# Walking a Minibinder Across a GalNAc-Transferase Surface

## The starting design and how it sits

The target is protein-UDP acetylgalactosaminyltransferase 7 from Pancrustacea, in a stretch that may be one domain of the full protein. Enzymes of this family attach the sugar GalNAc to other proteins.

Target sequence: MGDISQQLALKERMQCKSFQWFVDNVAYDLLRKYPELPPNLHWGEFRNAATSLCLDTMGHPAPNLMGVSQCHGFGNNQLVRLNSAGQLGVGERCVDADAQGIKLIFCRLGTVDGPWIYDEDTHVLKHKRFNKCVSLHPSSNQLQLLPCDPINNYQKWTFKQITPNW

The binder is a helical minibinder of 81 residues.

Starting design: MSEREREVREIAREYQEKSLRGITFLETAEFAFKFLEAGLSFEEVYEILYERMGGPNYLRPLGWRKERLDFIMEKLEELEN

Predicted starting complex, target first:
Amino acid sequence: MGDISQQLALKERMQCKSFQWFVDNVAYDLLRKYPELPPNLHWGEFRNAATSLCLDTMGHPAPNLMGVSQCHGFGNNQLVRLNSAGQLGVGERCVDADAQGIKLIFCRLGTVDGPWIYDEDTHVLKHKRFNKCVSLHPSSNQLQLLPCDPINNYQKWTFKQITPNW
Amino acid sequence: MSEREREVREIAREYQEKSLRGITFLETAEFAFKFLEAGLSFEEVYEILYERMGGPNYLRPLGWRKERLDFIMEKLEELEN
Repeated sequence: MGDISQQLALKERMQCKSFQWFVDNVAYDLLRKYPELPPNLHWGEFRNAATSLCLDTMGHPAPNLMGVSQCHGFGNNQLVRLNSAGQLGVGERCVDADAQGIKLIFCRLGTVDGPWIYDEDTHVLKHKRFNKCVSLHPSSNQLQLLPCDPINNYQKWTFKQITPNW
Repeated sequence: MSEREREVREIAREYQEKSLRGITFLETAEFAFKFLEAGLSFEEVYEILYERMGGPNYLRPLGWRKERLDFIMEKLEELEN
């Protein structure tokens, strides 16, 4: 149960001050202590052009293989984001790749370059180190890195923004 | 629905939209400020920004963490005194 007197007093003080005043006079060290993270360039469902399936964590914890599943529009394991540093994320986790495939991993925090380049013209998602593109195997639906082939629809992915129910 | 409830609902809608697109830390601070200005308690603001709309569920923006929210709210609590 809240103390209405405290809430009213706080509201009164805040009505005399702007947010900019608050930042300048009280919270001037916000960004020094917690620098802004790279902005997201893209977000939403990450849909495969050949199959209409969505990149999905499959409910697994990190580290584990990513998969694909039918797009359901509820977000969660399918709500993907790509930031300007090349980090691809789902929830509080990130996506990378190794010899086994495309994997959910723990994000490296701070100003860390991510491994991904998304080509907005061809819609391929290329791994910087391997110089290969995320591909969906036509019969097994396994995710893999293959030589980039921008006319191969199994290597084309699009972001579809959604409004998940809360 | 009261005027306060309408105002809070509109602020929450804007927060949800920004959160999905990648809300910044400073923008998060501004929403916390707006909710308090609208008369919510600190507990109500935590519930909205962390537990219901930006909590540990998969809808939180990349890099948004509870410790950052705690820091914002600590600074806002200084207005109480």

Structures and outcomes alike are computed: each verdict is a forecast of how binding would shift, not a laboratory result.

In the starting model, binder helix 2 lies along the target's helical face. Its Phe33 rests on target Met14, Ser18, Phe19 and Phe22, and its Phe25 meets target Leu30 and Tyr34. Binder helix 4 runs alongside, with Phe71 against target Asp29, Leu30, Lys33 and Tyr34, and Lys75 in a salt bridge with target Asp29. Helix 1 reaches a second patch, where binder Gln16 and Leu20 touch target Trp166 and Arg21 covers target Trp43. Leu59, in a binder loop, sits on target Leu79.

Each step below applied its edits to the running best, which was replaced only when the prediction favored the new version.

## Step 1: Glu37Lys, Leu59Arg and Lys75Ile

With Glu37Lys, Leu59Arg and Lys75Ile together, the design was a far poorer predicted binder, so the start remained the running best. Glu37 had touched target Met14, Leu59 target Leu79, and Lys75 target Phe22 and Ala27 as well as its salt bridge partner, Asp29. The variant's pose was too uncertain to read new contacts. Isoleucine has no charge to pair with Asp29, which may have contributed, but the three edits cannot be separated here.

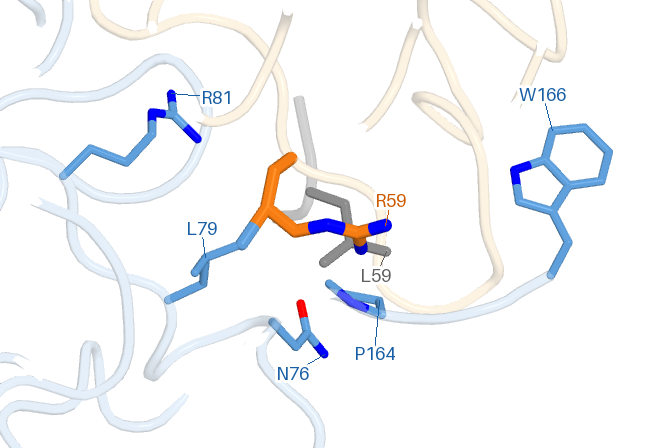
Close-up of Leu59Arg, with the old side chain in gray, the new one in orange and target residues, including Leu79, Arg81 and Trp166, in blue. Only one of the repeated predictions is pictured each time, with dashes for its possible hydrogen bonds; the text counts only contacts that most of the models share.

## Step 2: Gln16Asn and Leu26Phe

Gln16Asn and Leu26Phe were predicted to impair binding severely, and the running best stood. On helix 1, Gln16 had lain against target Trp166. On helix 2, Leu26 had made a hydrogen bond through its backbone to target Glu36. No trustworthy pose came back for the variant. Phenylalanine is bulkier than leucine and may have fitted poorly at position 26, though the shortened residue 16 could equally have mattered.

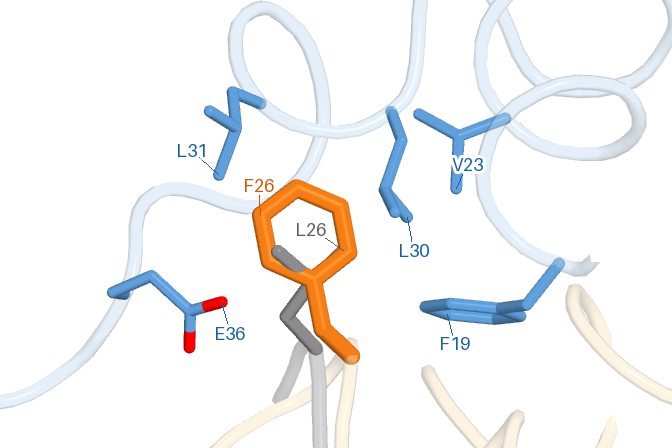
Close-up of Leu26Phe, with target Phe19, Val23, Leu30, Leu31 and Glu36 drawn.

## Step 3: Leu20Glu, Gly63Ala and Arg65Leu

For Leu20Glu, Gly63Ala and Arg65Leu, the predicted effect was strongly negative, and the edits were dropped. Leu20 had packed against target Pro164 and Trp166 from helix 1, while Gly63 and Arg65, on helix 4, had no steady partner on the target. The new complex was not predicted clearly enough to show what replaced these contacts, so they do not reveal which edit did the harm.

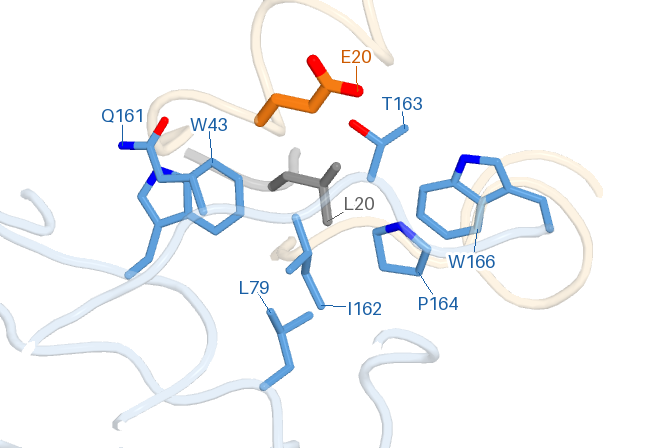
Close-up of Leu20Glu, laid onto the earlier design's pose, with target Trp43, Pro164 and Trp166 among the residues drawn.

## Step 4: Leu20Asp and Glu30Met

Predicted binding was essentially unchanged by Leu20Asp with Glu30Met, so the running best was kept. Asp20 lost the leucine's packing on target Pro164 and Trp166 and only grazed target Trp43. Met30, on helix 2, still covered target Phe19, as Glu30 had. Elsewhere, binder Leu79 gained target Met14, while Gln16 lost Trp166 and Glu37 lost Met14. Methionine's nonpolar side chain may have offset some of the loss at position 20, but the pair was tested only together.

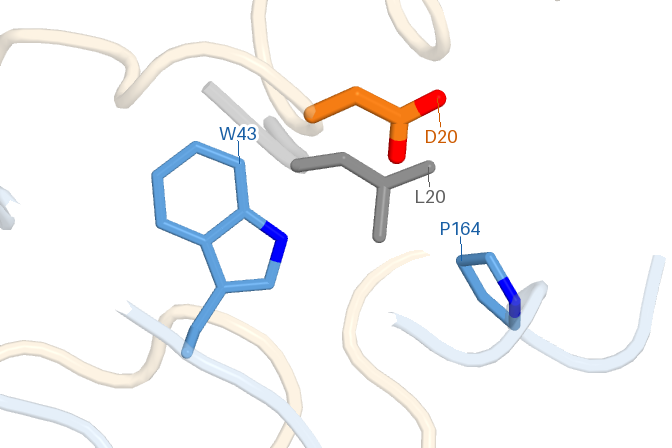
Close-up of Leu20Asp, with the old binder laid onto the new pose and target Trp43 and Pro164 drawn.

## Step 5: Phe31Tyr and Glu37Lys

Phe31Tyr and Glu37Lys together came out ahead in the prediction, and both were carried forward. Residue 31 on helix 2 had no steady target contact before or after. Lys37 kept the packing on target Met14 and added Gln15, with a backbone hydrogen bond to Gln15 and a side-chain hydrogen bond to the backbone of target Lys17. Those added polar contacts are a plausible source of the gain. In addition, Phe33 reached target Lys17, Lys75 hydrogen-bonded to the backbone of target Val26, and Leu79 touched target Met14.

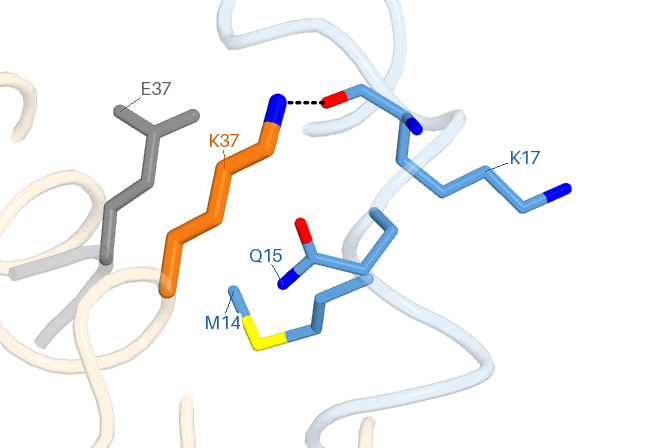
Close-up of Glu37Lys, with target Met14, Gln15 and Lys17 drawn.

## Step 6: Ala38Lys, Arg52Tyr and Trp64Tyr

Adding Ala38Lys, Arg52Tyr and Trp64Tyr made a much poorer predicted binder, and the running best held. Residue 38 merely skimmed target Lys11 in either form, and residue 52 kept its packing on target Trp166. The visible change was on helix 4: Trp64 had covered target Leu37, Leu109 and Gly110, whereas Tyr64 only brushed Leu37. Tyrosine's smaller ring system probably buried less of this patch, although the other edits may have contributed.

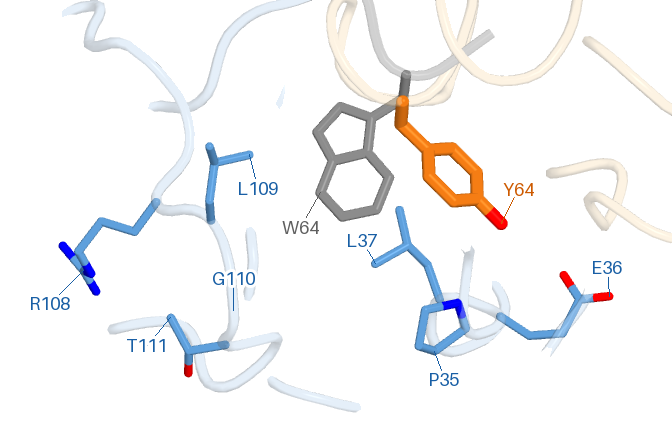
Close-up of Trp64Tyr, with target Leu37, Leu109 and Gly110 among the residues drawn.

## Step 7: Phe33Met, Glu67Ala and Lys75Leu

The trio Phe33Met, Glu67Ala and Lys75Leu was predicted to reduce binding greatly and was not kept. Phe33 had packed on target Met14, Lys17, Ser18, Phe19 and Phe22. Glu67 had hydrogen-bonded to target Tyr34, and Lys75 had paired with target Asp29. The variant gave no reliable pose. Alanine and leucine cannot replace those polar side-chain contacts, a likely part of the cost, but Phe33Met is not cleared by that.

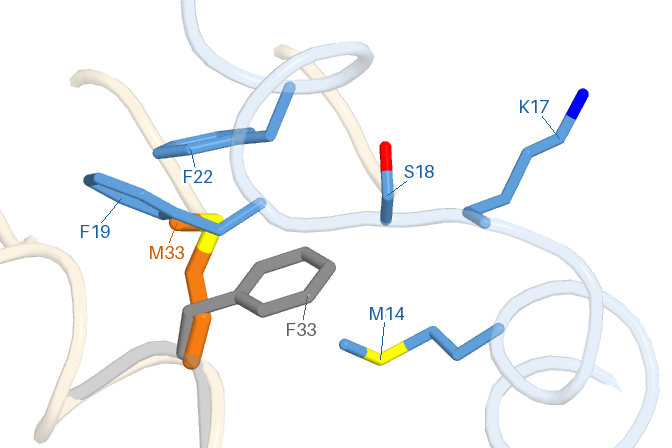
Close-up of Phe33Met, laid onto the earlier design's pose, with target Met14, Lys17, Ser18, Phe19 and Phe22 drawn.

## Step 8: Phe33Met and Leu59Asn

Phe33Met and Leu59Asn left predicted binding far weaker, and the running best was unchanged. Phe33 again gave up an aromatic ring set among target Met14, Lys17, Ser18, Phe19 and Phe22. Leu59 had by now packed on target Trp43, Leu79 and Arg81, with a backbone hydrogen bond to Arg81. The new pose could not be trusted in detail. Polar asparagine is a weaker match for a largely nonpolar contact, but either edit could have dominated.

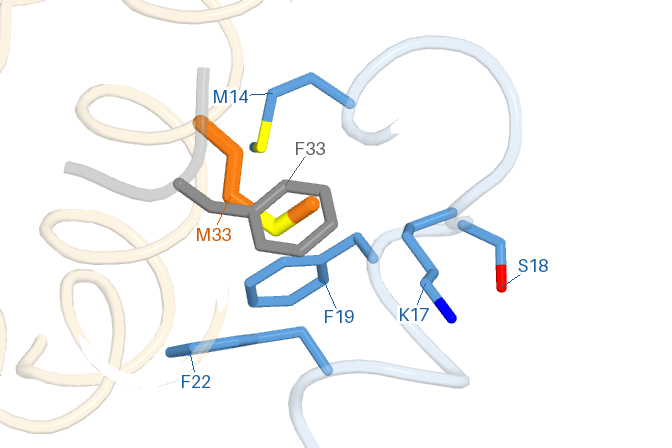
Close-up of Phe33Met, with target Met14, Lys17, Ser18, Phe19 and Phe22 drawn.

## Step 9: Arg68Leu, Phe71Leu and Glu78Lys

Arg68Leu, Phe71Leu and Glu78Lys, all on helix 4, had a large negative predicted effect and went no further. Arg68 had lain on target Tyr34, Phe71 on target Asp29, Leu30, Lys33 and Tyr34, and Glu78 on target Val26. The variant's placement was too unsure to compare. Losing the aromatic ring at position 71 may have thinned the contact around Tyr34, though the step does not isolate it.

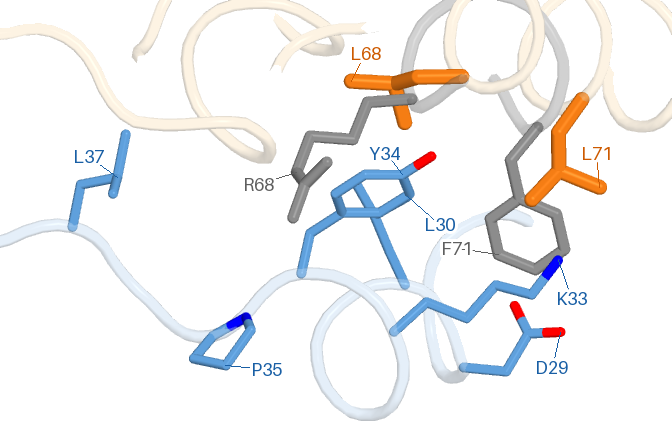
Close-up of Phe71Leu and Arg68Leu, with target Asp29, Leu30, Lys33 and Tyr34 among the residues drawn.

## Step 10: Lys34Gln and Val45Ile

Lys34Gln on helix 2 and Val45Ile on helix 3 gave a better predicted binder, which became the running best. Neither residue had a steady target contact before or after. Elsewhere, Leu79 gained target Val26, while Leu36 lost target Met14, Arg65 lost a salt bridge with target Glu92, and Glu78 lost target Val26. These contacts do not explain the improvement.

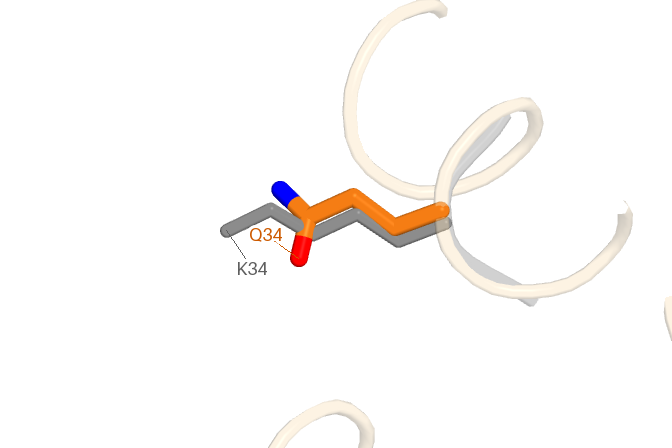
Close-up of Lys34Gln, with no target residue close enough to be drawn.

## Step 11: Gly54Ser, Pro56Asp and Gly63Ala

With Gly54Ser, Pro56Asp and Gly63Ala, binding was predicted to improve, and all three edits were retained. Residue 54 touched nothing on the target in either form. Pro56 had packed on target Asn76; Asp56 came only marginally near target Arg81. Gly63 had skimmed target Leu37, and Ala63 had no steady contact. Nearby, Arg60 gained target Leu37 and Leu62 a backbone hydrogen bond to target Glu92, while contacts from Leu59 and Arg60 to target Arg81 were lost. This mixed exchange leaves the cause open.

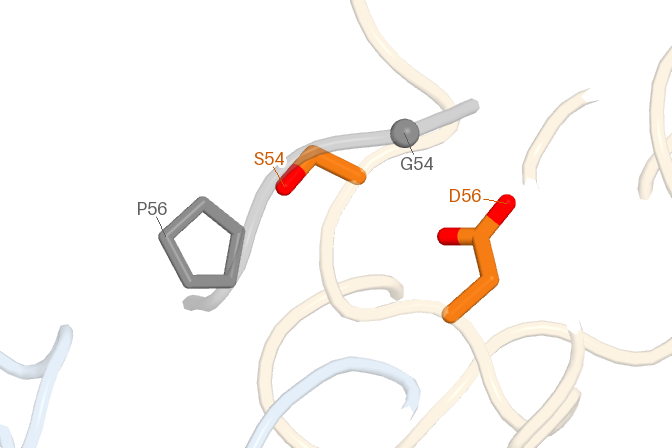
Close-up of Pro56Asp and Gly54Ser, with the old binder laid onto the new pose and no target residue close enough to be drawn.

## Step 12: Phe25Asn and Leu26Tyr

Phe25Asn and Leu26Tyr made a far poorer predicted binder, and the previous design stayed in place. Phe25 had packed on target Leu30, Leu31 and Tyr34, and Leu26 on target Phe19 and Leu31; both had backbone hydrogen bonds to target Glu36. No dependable pose was available afterwards. Small, polar asparagine is a poor stand-in for phenylalanine on this greasy patch, which probably hurt, but tyrosine's share is unknown.

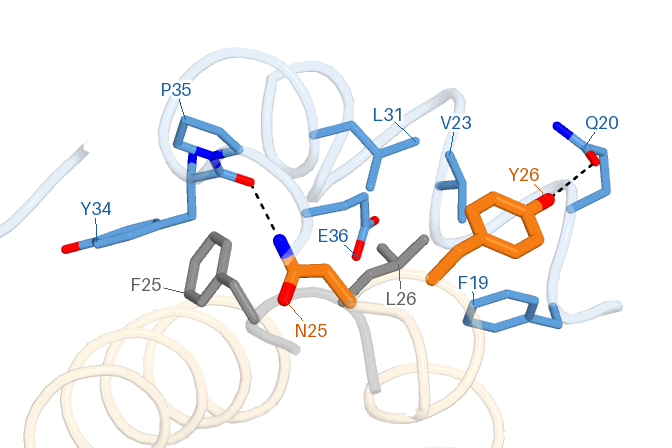
Close-up of Leu26Tyr and Phe25Asn, with target Phe19, Leu31, Tyr34 and Glu36 among the residues drawn.

## Step 13: Leu59Arg and Lys75Ile

Leu59Arg and Lys75Ile were predicted to impair binding badly, so neither was kept. This time the pose was readable. Arg59 traded target Gln87 and Cys94 for target Trp43. Ile75 packed on target Val26 and Leu30, but the salt bridge with target Asp29 was gone, as was Phe71's contact with that residue. Phe33 also lost target Ser18. The missing charge pair is a reasonable suspect, though Leu59Arg was changed alongside it.

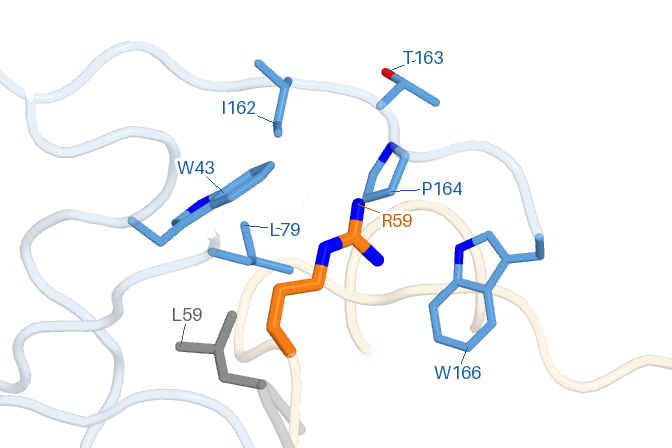
Close-up of Leu59Arg, with the old binder laid onto the new pose and target Trp43, Leu79 and Trp166 among the residues drawn.

## Step 14: Gln16Ile and Phe33Ile

Gln16Ile with Phe33Ile came out behind in the prediction, and the running best survived. Ile16 still packed on target Trp166. Ile33 kept target Phe19 and Phe22 but lost Met14, Lys17 and Ser18, as expected of a smaller side chain without a ring. New backbone hydrogen bonds from Arg21 and Asn57 to target Arg81 did not make up the predicted shortfall. The contacts point toward position 33 without proving it.

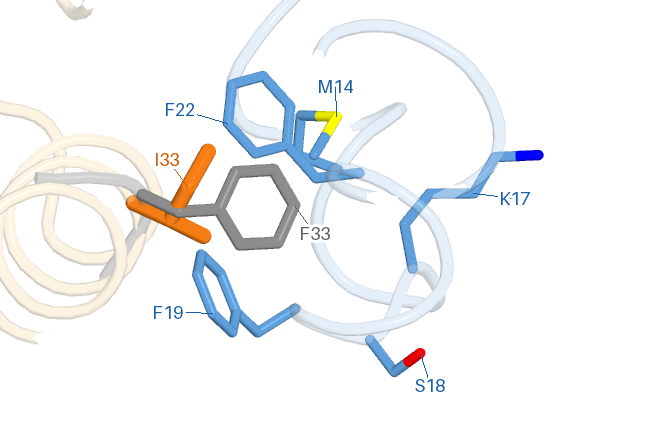
Close-up of Phe33Ile, with target Met14, Lys17, Ser18, Phe19 and Phe22 drawn.

## Step 15: Ala29Val and Arg60Phe

Predicted binding was sharply reduced by Ala29Val and Arg60Phe, and both were discarded. Val29, on helix 2, kept target Phe19 and added Phe22 and Leu30. In the loop, Phe60 held target Leu37 but lost Leu109, and Trp64 also lost Leu37. Gains and losses were too evenly mixed to explain so large a drop.

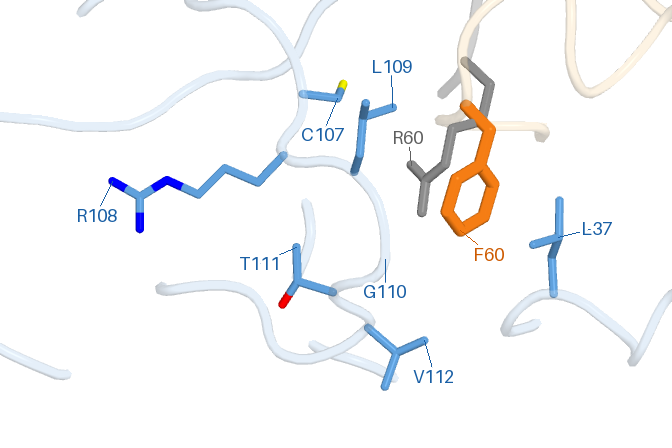
Close-up of Arg60Phe, with target Leu37, Arg108 and Leu109 among the residues drawn.

## Step 16: Leu36Val and Ala38Arg

Leu36Val and Ala38Arg yielded a poorer predicted binder, so the running best remained. Val36 still packed on target Leu10, and residue 38 stayed at the fringe of target Lys11. Bringing arginine's positive charge toward a lysine may have been unfavorable, but the edits were not tested apart. A few new contacts, including Leu79 on target Leu10, did not rescue the prediction.

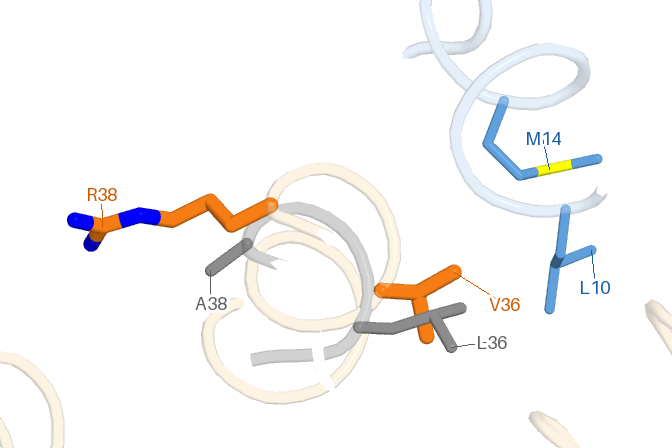
Close-up of Leu36Val and Ala38Arg, with target Leu10 and Met14 drawn.

## Step 17: Ser19Arg, Arg21Glu and Gly39Thr

Ser19Arg, Arg21Glu and Gly39Thr had a strongly negative predicted effect, and none was adopted. Ser19 had made a backbone hydrogen bond to target Arg81. Arg21 had packed on target Trp43 and made a backbone hydrogen bond to target Asn40, while Gly39 sat only at the edge of target Lys11. The variant's pose was not reliable. Glutamate is shorter than arginine and may have covered Trp43 less well, but blame cannot be divided.

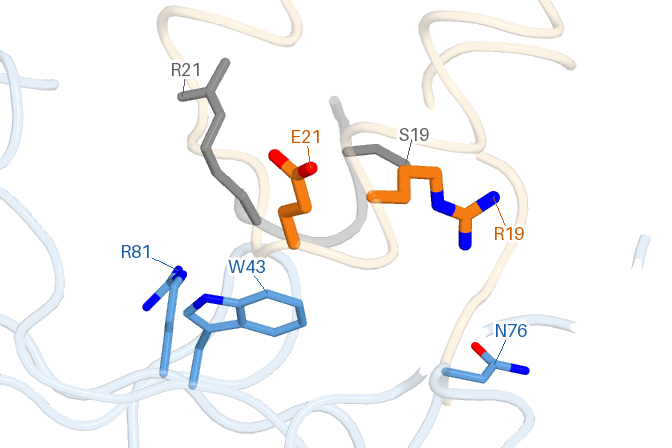
Close-up of Ser19Arg and Arg21Glu, with target Trp43, Asn76 and Arg81 drawn.

## Step 18: Leu59Lys and Arg68Tyr

Leu59Lys and Arg68Tyr were predicted to weaken binding greatly, and the running best was left as it was. Lys59 gave up packing on target Gln87 and Cys94 for slight contact with target Leu37, Asn40 and Arg81. Tyr68 kept target Tyr34 and added Leu30. Binder Tyr58 also gained target Trp43 and Leu79. A positive charge near Arg81 may have counted against Lys59, though Arg68Tyr could have contributed too.

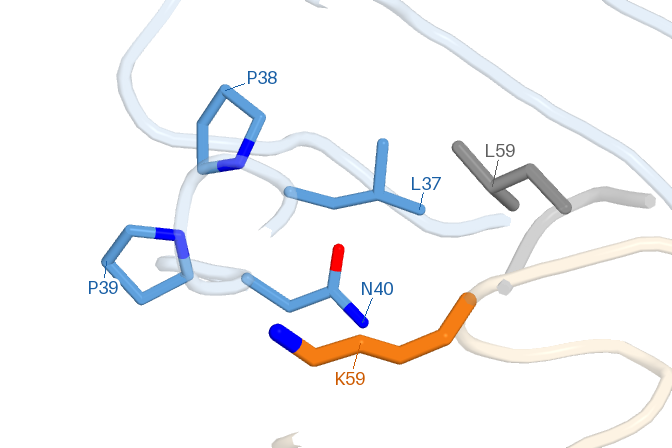
Close-up of Leu59Lys, with the old binder laid onto the new pose and target Leu37, Pro38, Pro39 and Asn40 drawn.

## The final design

The overall best was the design reached with Gly54Ser, Pro56Asp and Gly63Ala, which also carried Phe31Tyr, Glu37Lys, Lys34Gln and Val45Ile. It is a far better predicted binder than the start, with a confidently modelled interface.

Final design: MSEREREVREIAREYQEKSLRGITFLETAEYAFQFLKAGLSFEEIYEILYERMSGDNYLRPLAWRKERLDFIMEKLEELEN

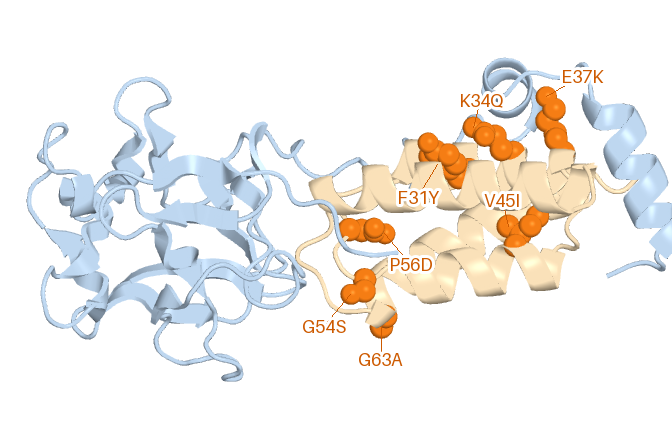
The whole final complex, with the target in pale blue, the binder in pale orange and the side chains that differ from the start as orange spheres.

## What this target wants from a binder

The predictions favor broad, nonpolar side chains from binder helix 2 against the target's helical face. Phe33 is the clearest case: methionine and isoleucine there always accompanied a loss, though never alone. Phe25 and Leu26 sit on a similar greasy patch, and the replacements tried there also fared badly in combination.

On helix 4, the models favor an aromatic residue at 71 beside target Tyr34, tryptophan at 64 over target Leu37 and Leu109, and lysine at 75 to pair with target Asp29. Every design with a nonpolar residue at 75 was predicted to be much worse, always with other edits present. Lysine at 37 suits the stretch from target Met14 to Lys17; it arrived with Phe31Tyr, so its share of the gain is likely rather than proven.

At loop position 59, leucine is favored over arginine, lysine or asparagine, again only from combined edits. Arg21 over target Trp43 is worth keeping. Position 20 is less settled, since aspartate was tolerated beside Glu30Met while glutamate appeared in a failed combination. At 38, a small residue looks safer than a positive one near target Lys11.

Finally, edits away from the contacts can matter: Lys34Gln and Val45Ile came with a predicted gain that the interface does not explain.